Q: The target is the Veg protein from Streptococcus.

Target sequence: MSDAFSDVAKMKEIKEGIRTHEGHIVELTLENGRKREKNKQGRIIEVYQSLFIVEFEDPNNTYVESYTYSDILTEKILIHYLD

Starting nanobody, numbered sequentially: QVQLVESGGGLVQAGGSLRLSCTASGYASSINRFAWYRQAPGKERELVAAINSDGRATYADSVKGRFTISRDNTKNTVSLQMDSLKPEDTAVYYCNAIIVDFPRPPPSSFWGQGTQVTVSS

In silico complex, binder last:
Amino acid sequence: MSDAFSDVAKMKEIKEGIRTHEGHIVELTLENGRKREKNKQGRIIEVYQSLFIVEFEDPNNTYVESYTYSDILTEKILIHYLD
Amino acid sequence: QVQLVESGGGLVQAGGSLRLSCTASGYASSINRFAWYRQAPGKERELVAAINSDGRATYADSVKGRFTISRDNTKNTVSLQMDSLKPEDTAVYYCNAIIVDFPRPPPSSFWGQGTQVTVSS
């Protein structure tokens, strides 16, 4: 099976994984080229066709970020489902 | 700019009920998600309930079967019906709204000022 077919299958698995974990806590490791990566935990709060939203908490603050499924496919972010 | 105004908090005896309300005002055309969070003294803020634009609701385990979240999209209002209240439900309750302006992320998150709920034994 060609790499193109493997990427389509991986993207489908990524989208289904995110969809089935809406409302659940995840751990993200952010790969940003020259930047040191940090693990952070957040909750998947909304899932859309092209992106999903994760809510993170700092002490005394809550913020949101969006990510694309391509970010997971290309390993710009690494995701672990914690619950 | 979106502003969230909560109402409906107060003092109630255990076993009683309260209904919280939160109205989003401003220039937002669509609210993608409403949520209620709460924070008791000395504890971290926790998600209580959330409802997305298609009406799907989620609840913390500690409130399932007792609390009901609902929204009125024509008024951009979210409500939390709280039944069978317990002293451990005592907290400041915060309304939260998420707006996603497709196709142009990032999302915007807005918070209300909080409303006190106190449940006496």

A: All structures and binding outcomes here are computed, not measured.

Q: What happens with Phe102Asp and Pro107Phe, both in the nanobody's CDR3?

A: Predicted binding is reduced. Phe102 normally rests against the target's Tyr48 and Leu51, and Pro107 against its Ile53, Val64, Glu65 and Ser66. The variant cannot be placed reliably. Either a charge beside nonpolar groups or a bulky ring at 107 could be responsible.

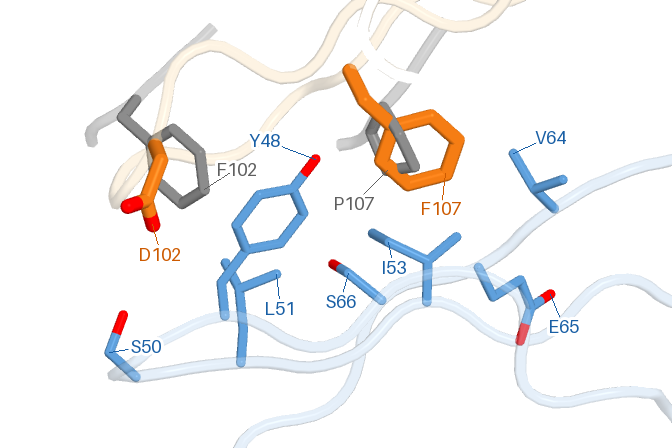
Phe102Asp and Pro107Phe near target Tyr48, Leu51, Ile53 and Val64, with old side chains gray, new ones orange and target residues blue. The close-ups each come from a single predicted structure, whose polar contacts are dashed; the text follows the consensus of the predictions, so the two can differ.

Q: How about Asn52Ser in CDR2 with Ser108Asp in CDR3?

A: Predicted binding is unchanged. Asn52 only grazes the target's Glu22 and Glu46, whereas serine hydrogen-bonds to Glu46. Position 108 makes no lasting contact either way. The starting design remains the current lead.

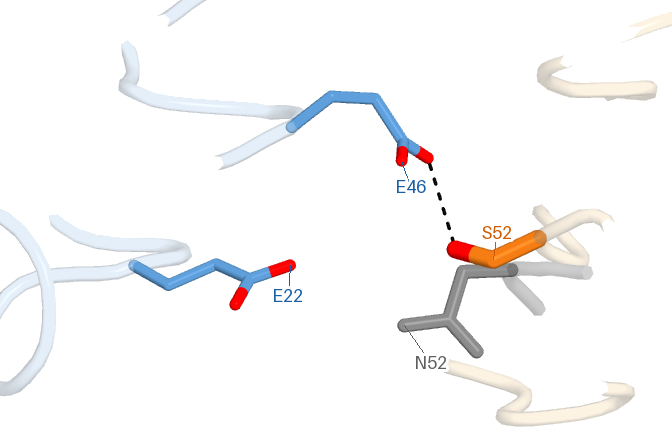
Asn52Ser with target Glu22 and Glu46.

Q: And Arg33Leu in CDR1 with Pro107Arg?

A: Predicted affinity falls, and the binding position becomes uncertain. Arg33 lies against the target's Ile45 and Glu46, so leucine removes a positive charge beside an acid. Arginine at 107 brings a long, charged chain to a partly nonpolar patch. Their effects cannot be separated.

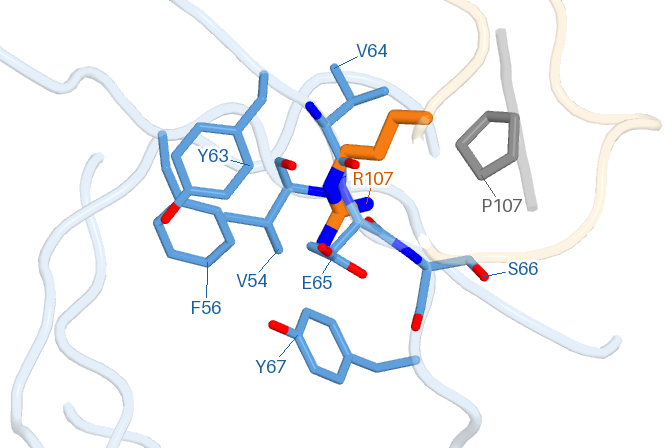
Pro107Arg, laid onto the earlier design's pose, with target Val64, Glu65, Ser66 and their neighbors.

Q: What does Phe102His do alone?

A: The predicted effect is negative. No dependable arrangement emerges to replace phenylalanine's contacts with target Tyr48 and Leu51. Histidine keeps a ring but is smaller and more polar, which suggests that this spot prefers a hydrophobic one.

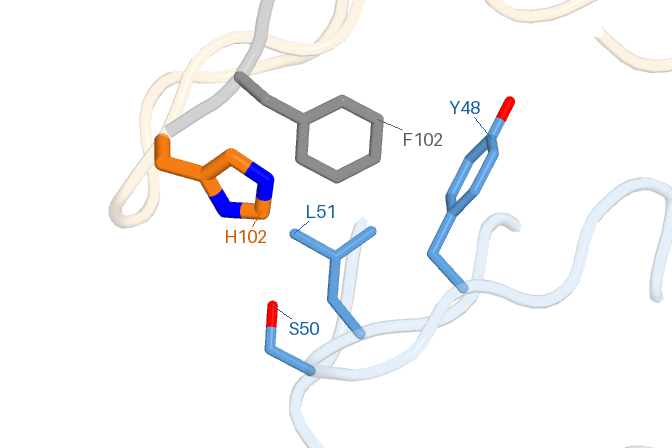
Phe102His with target Tyr48, Ser50 and Leu51.

Q: What about Asp54Arg in CDR2 with Pro107Val?

A: Predicted affinity stays about level. Position 54 has no regular partner with either charge. Valine, close to proline in size, keeps the contacts with target Ile53, Val64 and Ser66, though not Glu65. Neither replacement is carried forward.

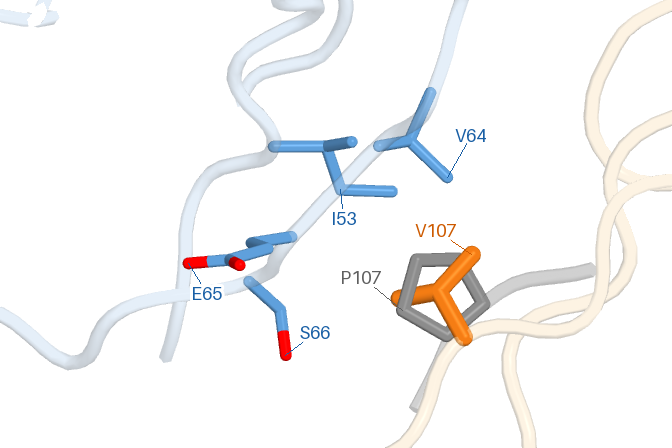
Pro107Val with target Ile53, Val64, Glu65 and Ser66.

Q: How does Pro107Trp fare?

A: Predicted affinity is lower, and the complex cannot be modelled with confidence. Proline sits against the target strands carrying Ile53 and Val64, where tryptophan's double ring probably lacks room.

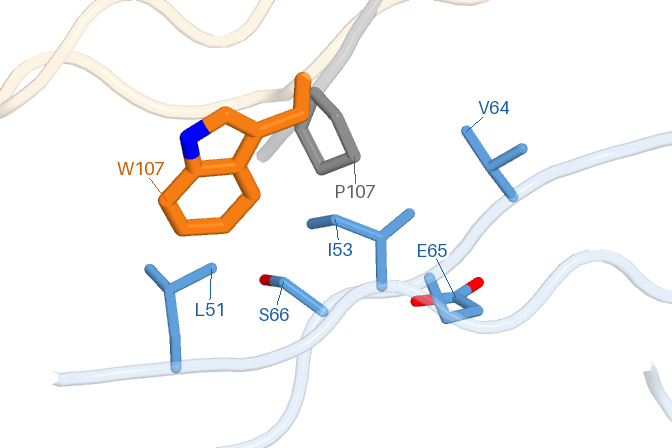
Pro107Trp, laid onto the earlier design's pose, with target Leu51, Ile53, Val64, Glu65 and Ser66.

Q: And Pro107Leu?

A: Predicted binding is reduced, again without a trustworthy placement. Leucine's chemistry should suit the target's Ile53 and Val64, but it reaches farther than proline or valine. Being hydrophobic is apparently not enough here, and the side chain must also be compact.

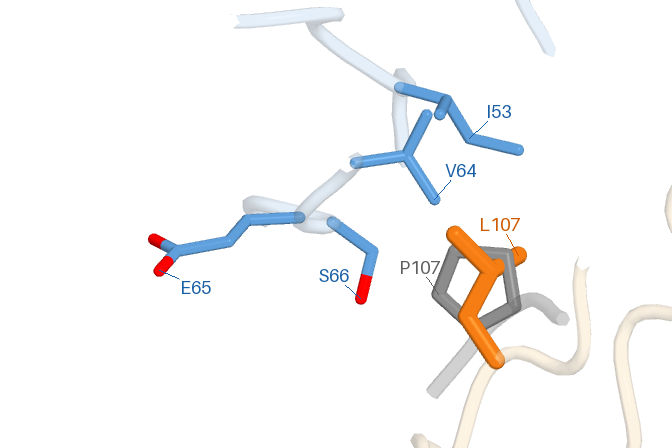
Pro107Leu with target Ile53, Val64, Glu65 and Ser66.

Q: What comes of Asn32Glu in CDR1?

A: The predicted effect is negative. Asn32 hydrogen-bonds to the target's Tyr48, while the variant's position on the target is unresolved. Glutamate is longer and brings a negative charge near target Glu46, so repulsion is a plausible cause.

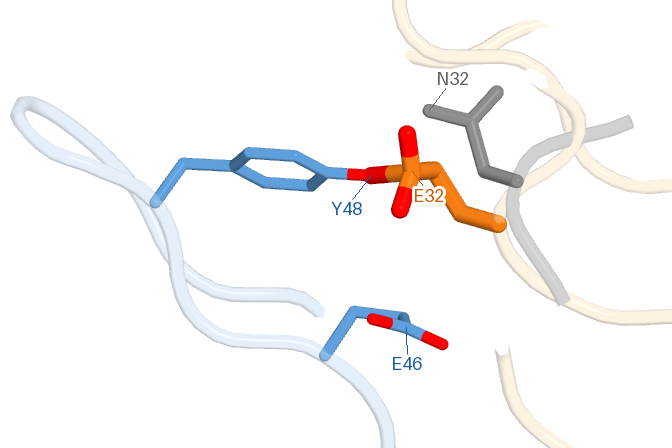
Asn32Glu with target Glu46 and Tyr48.

Q: What about Ile98Leu in CDR3?

A: Predicted affinity rises. Isoleucine touches only the target's Ile45, whereas leucine also reaches its Glu46, Ile53 and Val64. Moving the branch one carbon outward seems to fit the same nonpolar bulk better against these strands. This variant becomes the current lead.

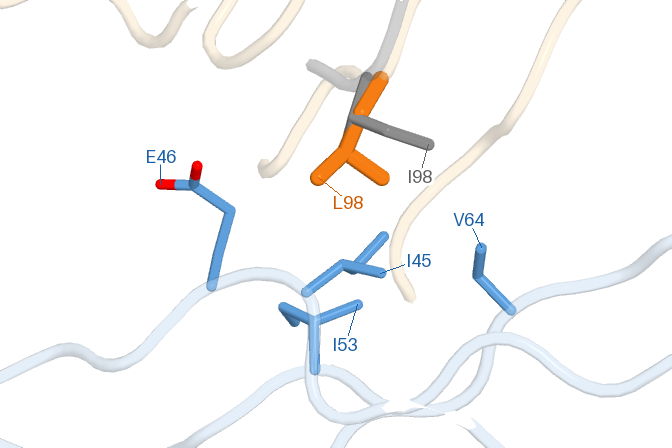
Ile98Leu with target Ile45, Glu46, Ile53 and Val64.

Q: How does that lead respond to Asn32Glu with Arg33Lys?

A: Predicted affinity falls sharply. With no reliable model, neither Asn32's bond to target Tyr48 nor Arg33's contacts with target Ile45 and Glu46 can be traced. The drop exceeds that for Asn32Glu alone, hinting that lysine's charge cannot stand in for arginine, although the lead has changed in between.

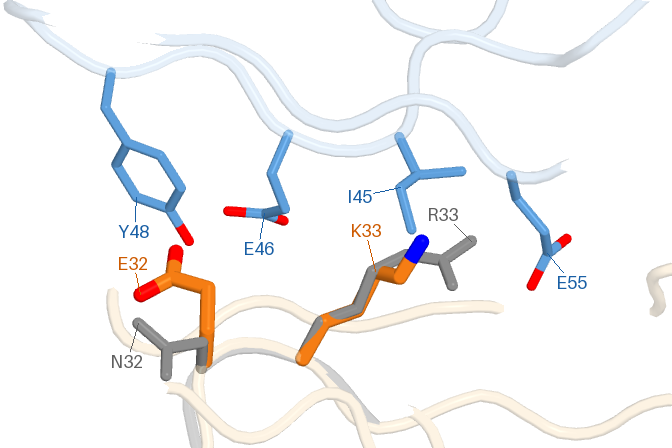
Asn32Glu and Arg33Lys, laid onto the earlier design's pose, with target Ile45, Glu46, Tyr48 and Glu55.

Q: What do Pro105His and Pro106Thr do in CDR3?

A: Predicted binding is improved. In the Leu98 design, neither proline touches the target consistently. His105 now lies against target Leu51 and makes a backbone hydrogen bond to target Ser66, which Thr106 just brushes. Removing two rigid prolines may let the loop settle closer. Both replacements enter the current lead.

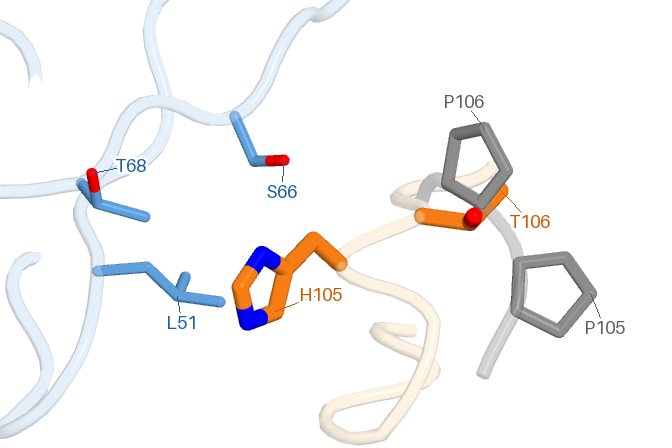
Pro105His and Pro106Thr, with the old binder laid onto the new pose, beside target Leu51, Ser66 and Thr68.

Q: And Thr106Asn with Pro107Asn?

A: Predicted affinity is lower. Position 106 still only skims target Ser66. Asn107 hydrogen-bonds to that serine but gives up proline's broad contact with the strands. The nanobody's Leu98 and Val100 lose contacts, including those with target Val64 and Ile53, though Val100 gains target Leu51 and His105 gains target Thr68. The new bond probably fails to repay the lost packing.

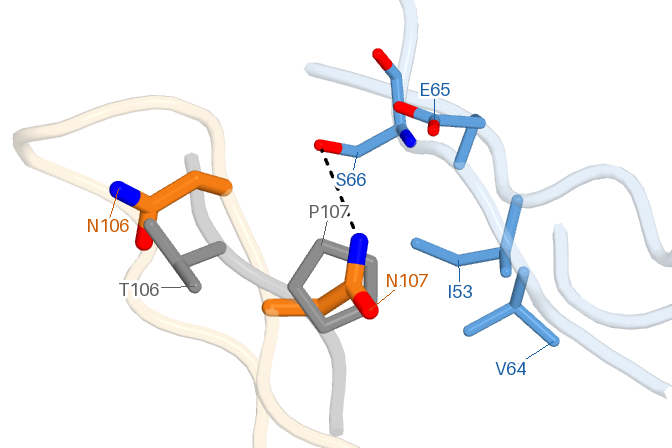
Thr106Asn and Pro107Asn with target Ile53, Val64, Glu65 and Ser66.

Q: What about His105Pro with Pro107Val?

A: Predicted binding is reduced. Pro105 still meets target Leu51, but the backbone bond to target Ser66 disappears, possibly because proline has no amide hydrogen and restricts the loop. Val107 touches only the target's Ile53 and Val64, while the nanobody's Leu98 picks up target Ile45.

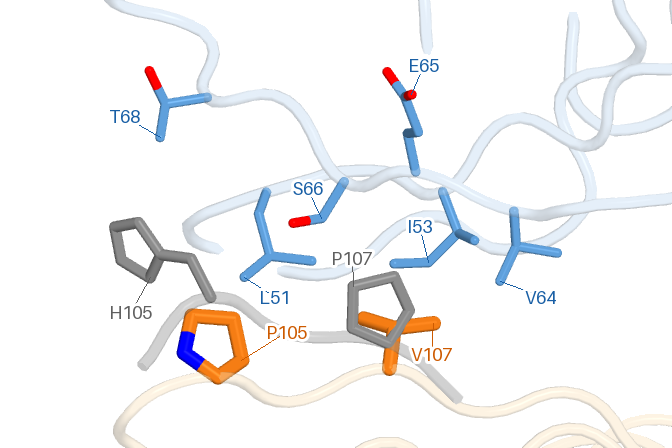
His105Pro and Pro107Val with target Leu51, Ile53, Val64 and Ser66.

Q: And Pro107Val by itself?

A: The predicted effect is positive. Valine keeps proline's contacts with target Ile53, Val64, Glu65 and Ser66. The nanobody's His105 gains target Thr68 and its Val100 shifts from target Ile53 to Leu51, while its Leu98 and Ser109 lose target Glu46 and Val64, respectively. These trades do not clearly explain the gain. The previous variant differs only at 105, however, so histidine is favored over proline there. Val107 joins the current lead.

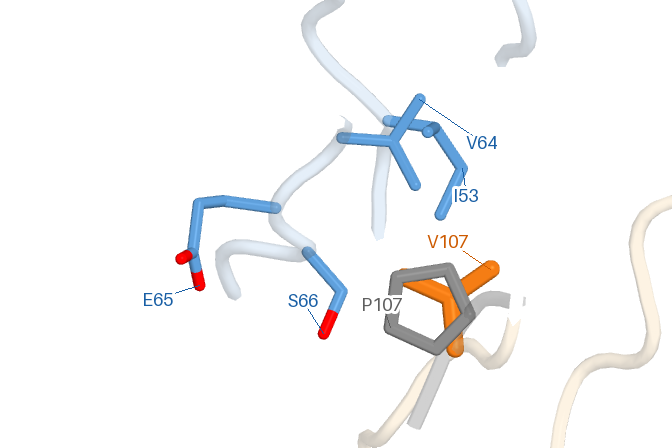
Pro107Val with target Ile53, Val64, Glu65 and Ser66.

Q: What does Ala28Ser do in CDR1?

A: Predicted binding is unchanged. Neither residue keeps contact with the target, so the added hydroxyl has no partner there.

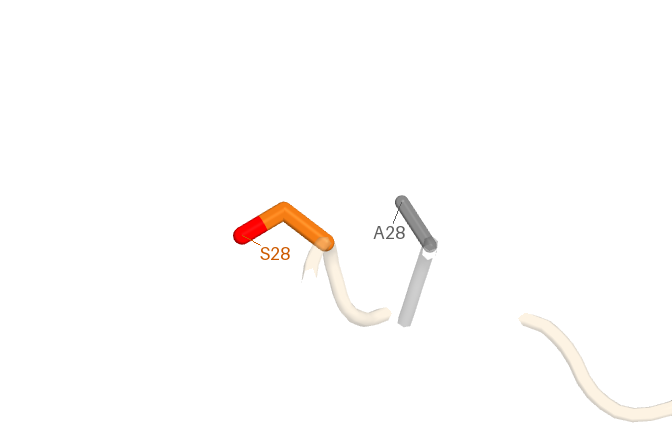
Ala28Ser, with no target residue close enough to draw.

Q: How about Asn52Ser with Ile99Thr in CDR3?

A: The predicted effect is neutral. Serine again turns a glancing contact with target Glu46 into a hydrogen bond, perhaps one that merely replaces a bond to water. Position 99 stays out of the interface with either side chain.

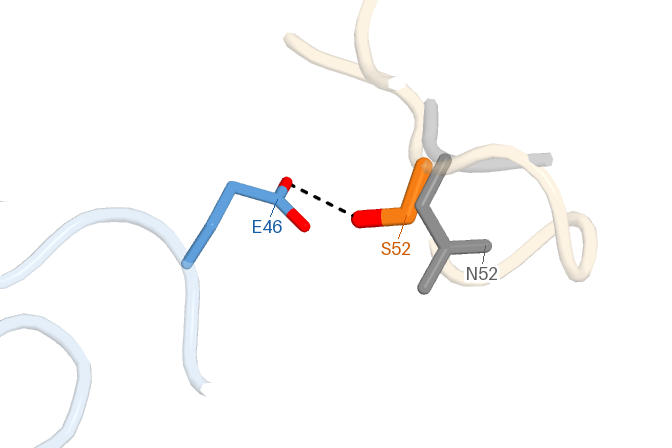
Asn52Ser with target Glu46.

Q: And Ser30Asn in CDR1?

A: Predicted affinity holds steady. This exchanges one small polar residue for another at a position without sustained target contact, and the current lead stays as it is.

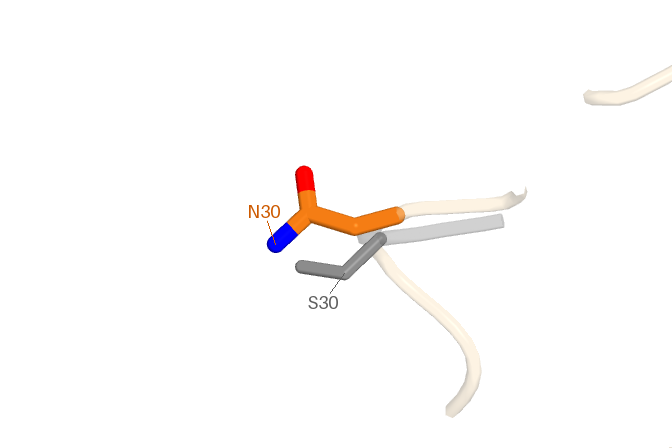
Ser30Asn, with no target residue within drawing range.

Q: What happens with Arg33Thr?

A: Predicted affinity is far lower. In the current lead, Arg33 lies against target Ile45 and Glu46 and forms a salt bridge with the latter. Threonine has neither the reach nor the charge, which likely explains why no credible complex emerges.

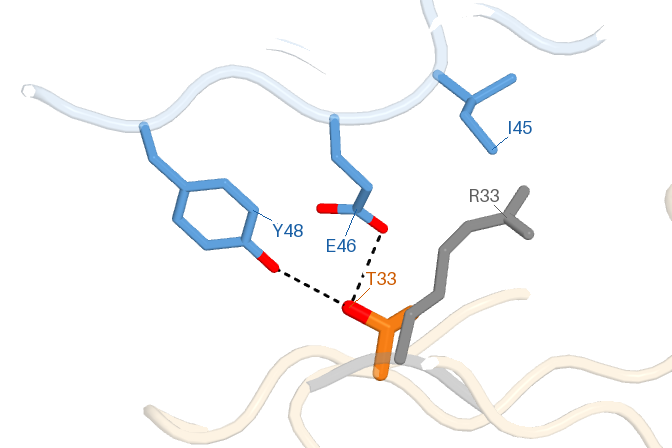
Arg33Thr with target Ile45, Glu46 and Tyr48.

Q: Which design is best overall?

A: The one carrying Ile98Leu, Pro105His, Pro106Thr and Pro107Val. Its predicted binding is greatly improved over the start, and its interface is modelled with confidence.

Final sequence: QVQLVESGGGLVQAGGSLRLSCTASGYASSINRFAWYRQAPGKERELVAAINSDGRATYADSVKGRFTISRDNTKNTVSLQMDSLKPEDTAVYYCNALIVDFPRHTVSSFWGQGTQVTVSS

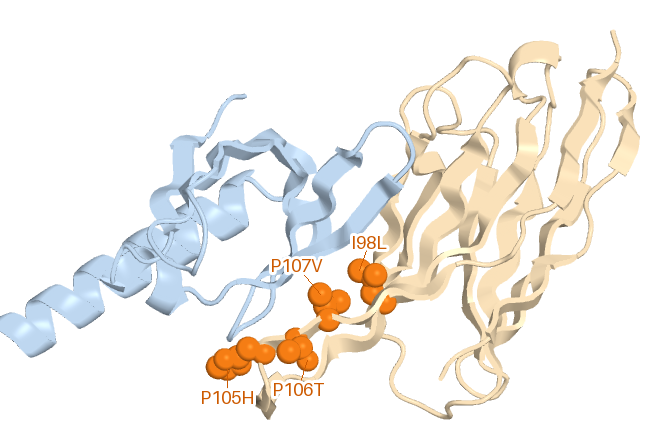
The whole final complex, with the target pale blue, the nanobody pale orange and side chains that differ from the start as orange spheres.

Q: What does this target want from a binder?

A: The predictions favor a closely fitted, largely nonpolar CDR3. That means leucine at 98 against target Val64, phenylalanine at 102 against target Tyr48 and Leu51, and a compact valine at 107 against target Ile53 and Val64 through Ser66. Histidine at 105 adds contacts with target Leu51 and Thr68 and a backbone bond to target Ser66. Thr106 comes with it, but its own contribution is unknown.

Outside CDR3, they favor arginine at 33, paired with target Glu46. The nanobody's Arg56 also forms a salt bridge with target Glu22, its Tyr37 hydrogen-bonds to target Glu55, its Val100 meets target Tyr48 and Leu51, and its Trp111 rests on target Thr62, though these positions are never varied.

The predictions argue against losing Arg33, placing glutamate at 32, putting polar residues at 102, restoring proline at 105, or using bulky and probably polar side chains at 107. An extra hydrogen bond at 52 and replacements away from the interface bring no predicted gain.